# Fitting a nanobody to a flavin reductase-like protein

An arginine sits on a helix of our target, a flavin reductase-like domain-containing protein from Bacillales. It offers a binder both a positive charge and a long stem to lean against, and the starting nanobody, 116 residues long, uses both. Every structure and binding outcome here comes from computation rather than experiment.

Target sequence: MSNVSAEENKPNQLVSSEEFRNVIGHFASGVSIITVRESEVNYGITASAVSSVSLEPPMLLICANKSTGTCHAISKAGSFTVNILAENQIDLALQFARANTDKFQDINMSYGELGNPVLNDTLAQIECRVVEEVTGGTHSVFLAEVQTAKAAEKDPLVYFRGKFGEFNQTSR

Starting nanobody: QVQLQESGGGLVQPGGSLRLSCAASGDIFGINLMGWYRQSPGKQRELVATIVNLDFLDHVYSVKGRFTISRENAKNAWYLQMNSLKPEDTGVYYCHAEGFDDTESWGQGTQVTVSS

Predicted complex (target, then binder):
Amino acid sequence: MSNVSAEENKPNQLVSSEEFRNVIGHFASGVSIITVRESEVNYGITASAVSSVSLEPPMLLICANKSTGTCHAISKAGSFTVNILAENQIDLALQFARANTDKFQDINMSYGELGNPVLNDTLAQIECRVVEEVTGGTHSVFLAEVQTAKAAEKDPLVYFRGKFGEFNQTSR
Amino acid sequence: QVQLQESGGGLVQPGGSLRLSCAASGDIFGINLMGWYRQSPGKQRELVATIVNLDFLDHVYSVKGRFTISRENAKNAWYLQMNSLKPEDTGVYYCHAEGFDDTESWGQGTQVTVSS
Repeated sequence: MSNVSAEENKPNQLVSSEEFRNVIGHFASGVSIITVRESEVNYGITASAVSSVSLEPPMLLICANKSTGTCHAISKAGSFTVNILAENQIDLALQFARANTDKFQDINMSYGELGNPVLNDTLAQIECRVVEEVTGGTHSVFLAEVQTAKAAEKDPLVYFRGKFGEFNQTSR
Repeated sequence: QVQLQESGGGLVQPGGSLRLSCAASGDIFGINLMGWYRQSPGKQRELVATIVNLDFLDHVYSVKGRFTISRENAKNAWYLQMNSLKPEDTGVYYCHAEGFDDTESWGQGTQVTVSS
């Protein structure tokens, strides 16, 4: 009996990170900045992994990279704000996506009911209290109940295939 | 600490192509930005291209459309594909990384020379 190469078919092989990143980027999303204050320090990070979960009670989830200071701060504080970005806020999205910057310099913000930063010029602001934190590989998934939510009449910043874009309503 | 090593530089004729490679080693799991900078004689170091992790998706940016940055996670490496090279592209090219923990790393540089 000849041996078949071990490389031909490997059970339990997962899609590559590169293939997954390319494919999942076809799910268009909004862009948010997740903010939290912990031990008198403000933290924030740009995120697109935000999803509604429930209306009764009102719940959402976010995913945050466990390597970030923001993720650790959310774990300790038990709360956070989701600041949904408007179409003209690409620079803000990039500012909060990078380390080694003074992210909160010259930011129009206030502190919300849960004591976390609220970015006042954004499309929407949602203040959340964490119910559960679950590890998903490199990320934490924070399941949270919504304390407050408000929105402005602005158009959203859209993210698709790794590029920022605009929302254009159809005529309907 | 992250260690970065460039390769792939050299002499090329105008209109030609080069592919630069950056291999990363050490504490690589905290890197959220990968990039390429260049320094032409008498000028400051300038950005060429970056990949920034934005959530678990990448935001890819390149200053010139003739240059494309990509990465290969299995090899802890990223690349700069440079096409349609011009004499003004001559310079020392540096790979660059930033980490979530505010660390910053630079390679030693690799020379790219575009001349007829």

Numbering runs sequentially along each chain, without an antibody scheme. That arginine is the target's R21, and the binder's CDR2 loop lies between it and target residues S48, Y159 and F164. CDR1 and CDR3 meet a second target arginine, R98. Each round mutates the binder and compares the variant with the running best.

## CDR1 and the target's R98

Round 1. Would L33F hurt the binder's predicted grip on the target?

Result: No, it is predicted to improve it. Leucine and phenylalanine both rest against the target's R98, but a flat ring may suit arginine's flat, charged tip better. Although binder F56 loses contact with target F20, L33F joins the running best.

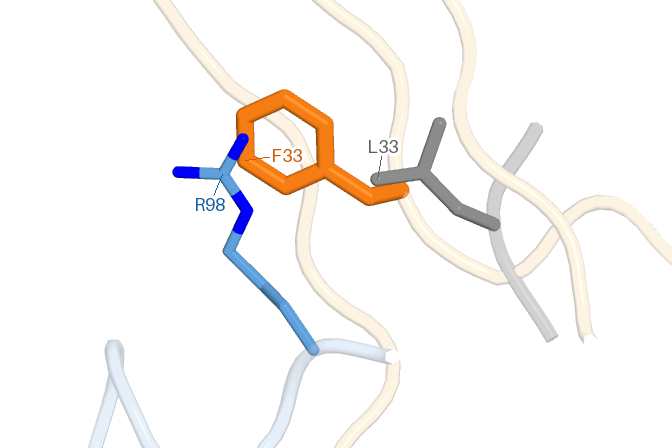
L33F beside target R98, with the old side chain gray, the new one orange and the target's residues blue. These views use one predicted model apiece and draw its polar contacts as dashes; the text counts only contacts that most of the models share.

## CDR2 between the target's S48 and Y159

Round 2. Is predicted binding preserved, improved or reduced following D55G + F56Y?

Result: Greatly reduced. Binder D55 had hydrogen bonded to target S48 and the backbone of S48 and A49, while binder F56 lay against target H139. The variant has no reliable modelled pose, so we cannot separate losing the aspartate from adding a hydroxyl to the ring. Neither mutation is kept.

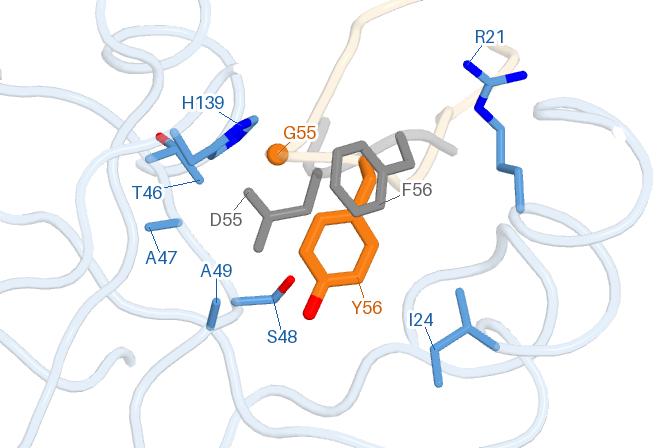
D55G + F56Y among target residues including R21, S48, A49 and H139.

Round 3. Does D55P push the predicted affinity up or down?

Result: Far down. Proline cannot reproduce the aspartate's hydrogen bonds to target S48 and A49, and its ring restricts the backbone. A distorted CDR2 is plausible, though no dependable pose emerges to show it. The running best stands.

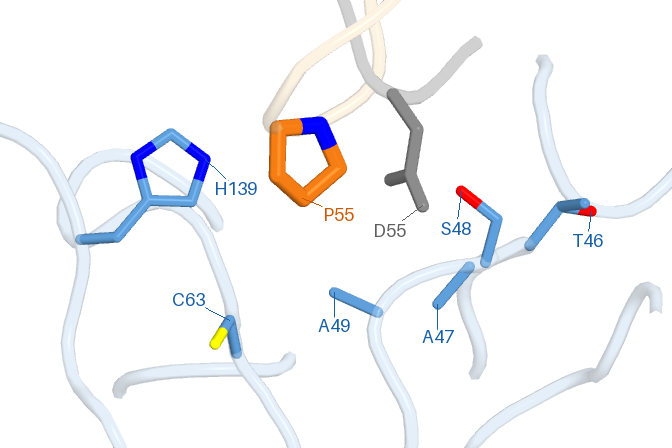
D55P beside the target's T46 to A49 stretch, C63 and H139.

Round 4. Would L57I loosen the binder's modelled hold?

Result: Yes, severely. The leucine nestles among target R21, G25, Y159, R161 and G162, with a backbone hydrogen bond to Y159. Isoleucine branches closer to the backbone, which may be awkward in so enclosed a spot. The variant cannot be placed with confidence, and L57 stays.

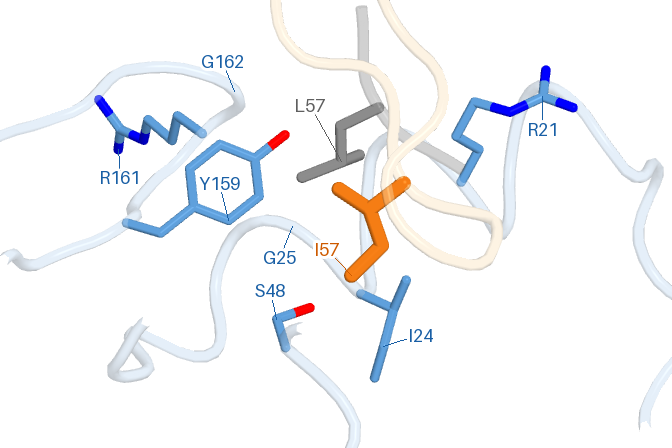
L57I with target R21, G25, Y159, R161 and G162.

Round 5. Following V52N + D55E, is computed binding preserved, improved or reduced?

Result: Reduced. Binder V52 only grazes target L94 and A97, and asparagine would bring a polar group to those greasy neighbors. Glutamate keeps the charge at binder position 55 but may overreach target S48 and A49. The pose is uncertain and either mutation could be responsible, so both are left behind.

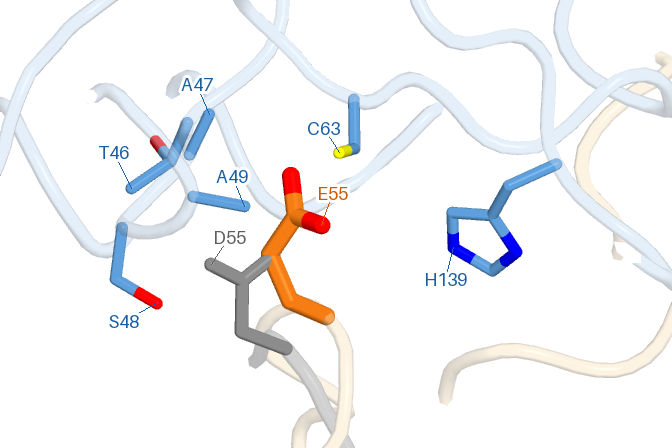
D55E near target A47, S48, A49 and H139.

## The target's A97 and R98

Round 6. Which way does F33I move the expected affinity?

Result: Neither direction, it seems. Isoleucine contacts target R98 as phenylalanine does, while binder H59 slips away from target L94. An aromatic ring is apparently not the only way to serve this position. The running best keeps F33.

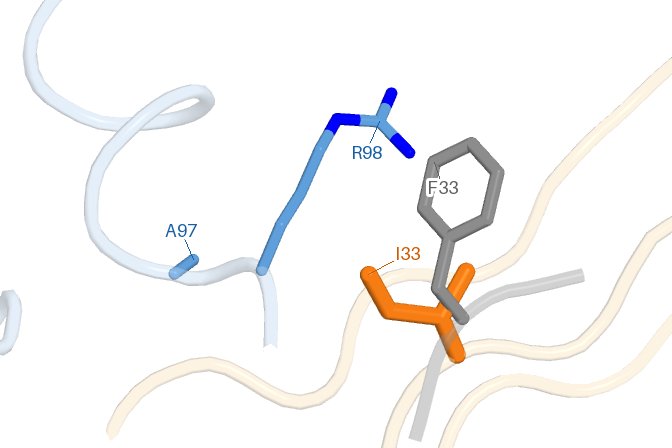
F33I next to target A97 and R98.

Round 7. Would L54I weaken predicted binding?

Result: No, it should strengthen it. Isoleucine retains leucine's contacts with target T46, Y159 and F164, along with the backbone hydrogen bond to Y159, and also reaches A97. Its shape probably fills this largely nonpolar patch more fully. Binder D102 also gains contact with target A99, and L54I is carried forward.

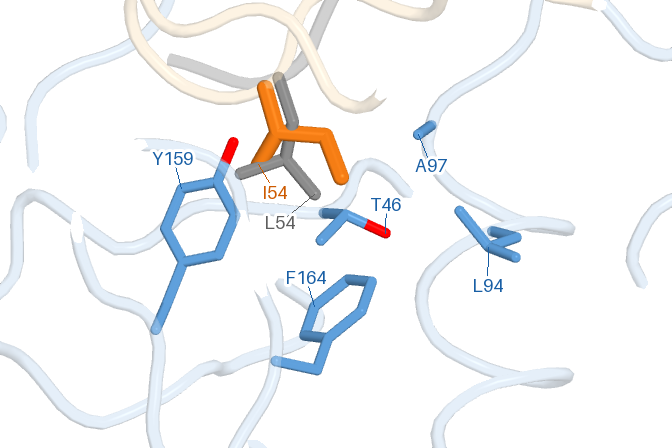
L54I among target T46, L94, A97, Y159 and F164.

Round 8. Does N32D + D55S preserve, improve or reduce modelled binding?

Result: It reduces it sharply. Binder N32 had hydrogen bonded to the backbone of target A97, whereas aspartate, which lacks the amide's donor group, makes no lasting contact. Binder S55 still bonds to the backbone of target S48 and A49 but loses the bond to the S48 side chain.

CDR2 also rearranges: I54 trades target Y159 for A47, F56 trades target H139 for F20, and D58 gains a backbone hydrogen bond to target Y159. Neither mutation can be singled out, and neither is kept.

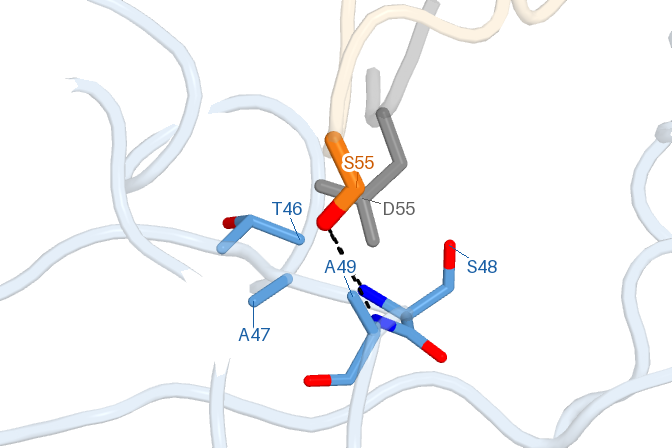
D55S alongside target T46, A47, S48 and A49.

## The target's S48 loop and the interface rim

Round 9. Does F29D + D55G send the computed affinity up or down?

Result: Up. Neither residue at binder position 29 holds a steady contact in this comparison, and G55 gives up the aspartate's hydrogen bonds, merely brushing target S48. Binder F56, however, regains target F20. Glycine may let the loop settle, or spare it the cost of burying a charge, but the credit belongs to the pair. Both enter the running best.

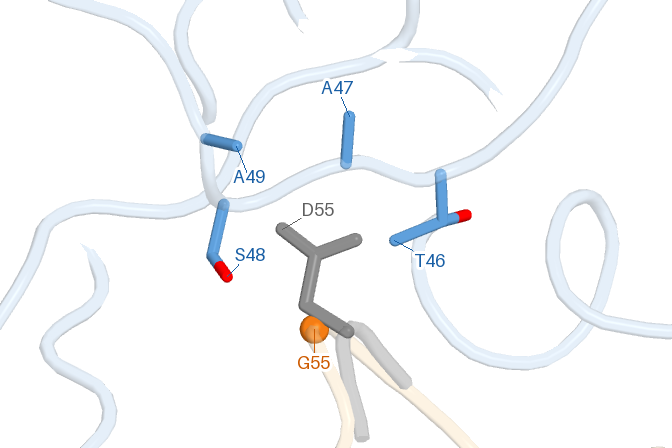
D55G facing target residues T46 through A49.

Round 10. Would D101S hurt the predicted grip?

Result: Yes, binding is expected to weaken. Aspartate and serine at this CDR3 position both just skim target S67, so the contacts do not explain the loss. D101 stays.

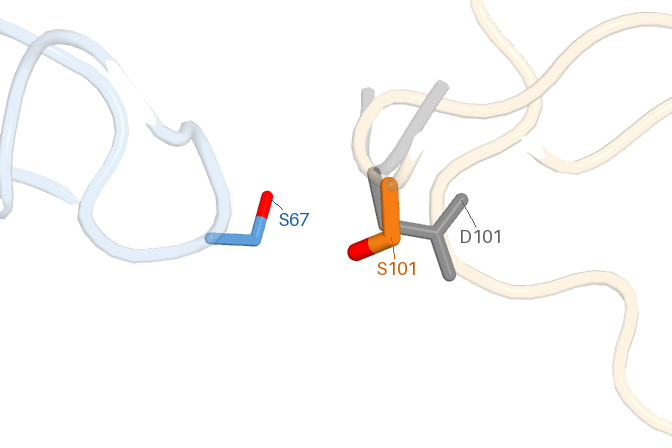
D101S near target S67.

## CDR2 against the target's Y159

Round 11. Is expected binding preserved, improved or reduced after I54K + G55F?

Result: Greatly reduced. Lysine brings a charge to where isoleucine fitted against target T46, A97, Y159 and F164, and phenylalanine adds bulk beside target S48. Either could disrupt the fit, but there is no trustworthy pose to inspect. The running best is unchanged.

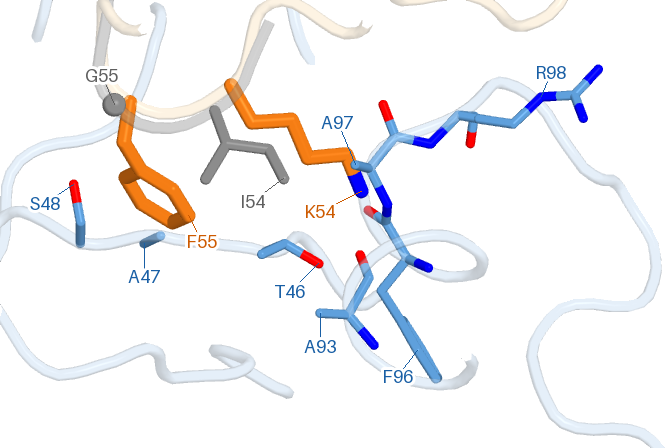
I54K + G55F laid onto the earlier design's pose, with target residues including T46, S48, F96 and A97.

Round 12. Does L57T raise or lower the modelled affinity?

Result: It lowers it. Threonine keeps the backbone hydrogen bond to target Y159 and adds one from its side chain, but gives up leucine's packing against target R21, G25, Y159, R161 and G162. That packing seems worth more than the new bond, even with binder F56 now touching target I24. L57 remains.

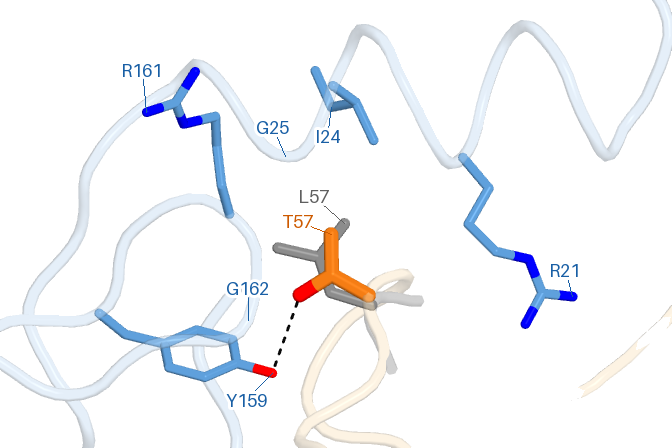
L57T among target R21, I24, G25, Y159, R161 and G162.

## Along CDR1

Round 13. Would I31F cost the binder any predicted affinity?

Result: No, binding is predicted to improve. Neither side chain touches the target consistently, and binder V52 loses a contact with target A97, so the gain has no clear explanation at the interface. I31F joins the running best.

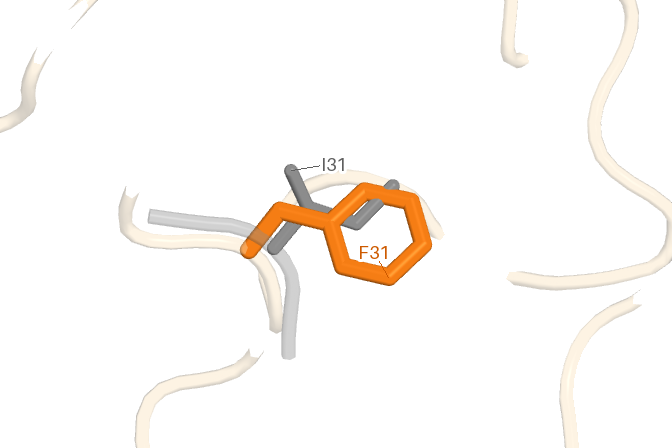
I31F, with no target residue close enough to be drawn.

Round 14. With F33L + T103I, is computed binding preserved, improved or reduced?

Result: Reduced, by a wide margin. Leucine still leans on target R98, and binder position 103 has no stable target contact before or after. Round 1 suggests that returning to leucine contributes, but T103I is never tested alone, and the contacts do not account for so large a drop. Both are discarded.

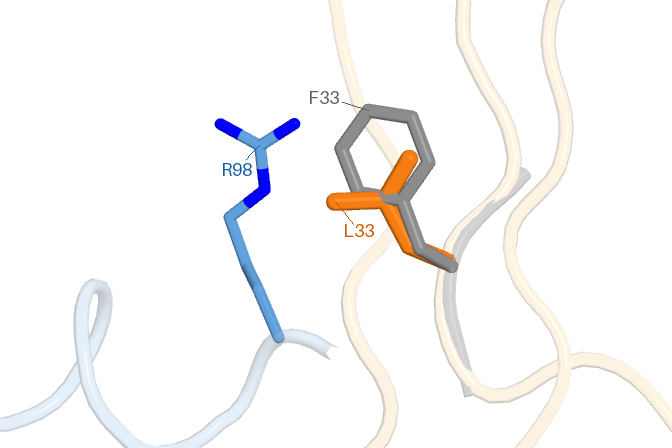
F33L beside target R98.

## CDR2 near the target's S48 and F20

Round 15. Does G55K push the expected affinity up or down?

Result: Down. Where glycine scarcely met target S48, lysine reaches out to hydrogen bond with target S29. Meanwhile binder I54, F56 and H59 lose their contacts with target T46, F20 and L94, respectively. Making room for the long side chain appears to unseat its neighbors, and G55 stays.

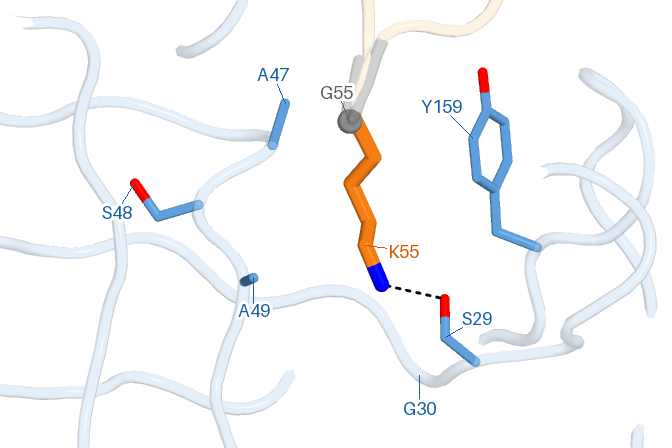
G55K with target S29, G30, S48 and Y159 among the residues drawn.

Round 16. Would F56G loosen the modelled grip?

Result: Yes, drastically. Phenylalanine sits against target F20 and H139 and makes a backbone hydrogen bond to R21, while glycine only grazes R21 and H139. Binder I54 also loses target Y159, and binder L57 loses target G25. New contacts from binder V52, I54 and L57 do not compensate, suggesting that the ring helps position the whole loop. F56 is retained.

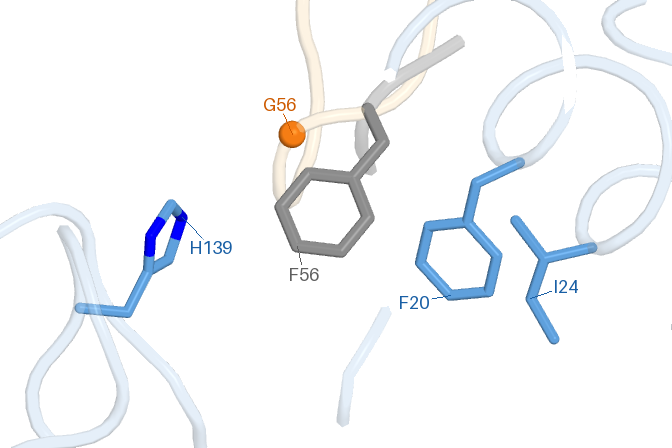
F56G beside target F20, I24 and H139.

## The whole interface

The overall best design carries F29D + I31F + L33F + L54I + D55G. It is predicted to bind far better than the start, with a confidently modelled interface.

Final nanobody: QVQLQESGGGLVQPGGSLRLSCAASGDIDGFNFMGWYRQSPGKQRELVATIVNIGFLDHVYSVKGRFTISRENAKNAWYLQMNSLKPEDTGVYYCHAEGFDDTESWGQGTQVTVSS

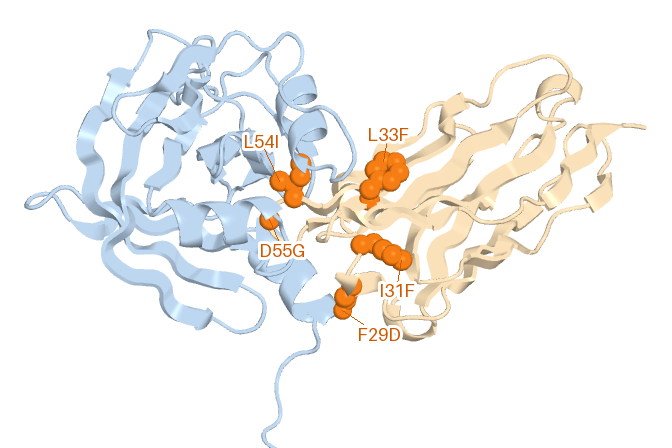
The final complex, with the target pale blue, the binder pale orange and side chains that differ from the start as orange spheres.

The predictions favor a hydrophobic CDR2 with closely matched shapes. That means isoleucine at binder position 54 against target T46, A97, Y159 and F164, phenylalanine at 56 against target F20 and H139, and leucine at 57 between target R21 and Y159. Leucine and isoleucine are not interchangeable, since positions 54 and 57 prefer opposite members of the pair. Binder V52 and H59 extend this surface to target L94.

Around target R98, the predictions favor phenylalanine or isoleucine at binder position 33. Beside it, binder N32 hydrogen bonds to the backbone of target A97, and binder E98, never varied, forms a salt bridge with R98. Glycine at binder position 55 is favored together with D29, which forms a salt bridge with target R21 in the final model, although neither is tested alone. Binder F31 and D101 are also preferred, for reasons the contacts leave open.

What the predictions discourage is proline or lysine at binder position 55, removing the ring at 56, and trading leucine's broad packing at 57 for a hydrogen bond.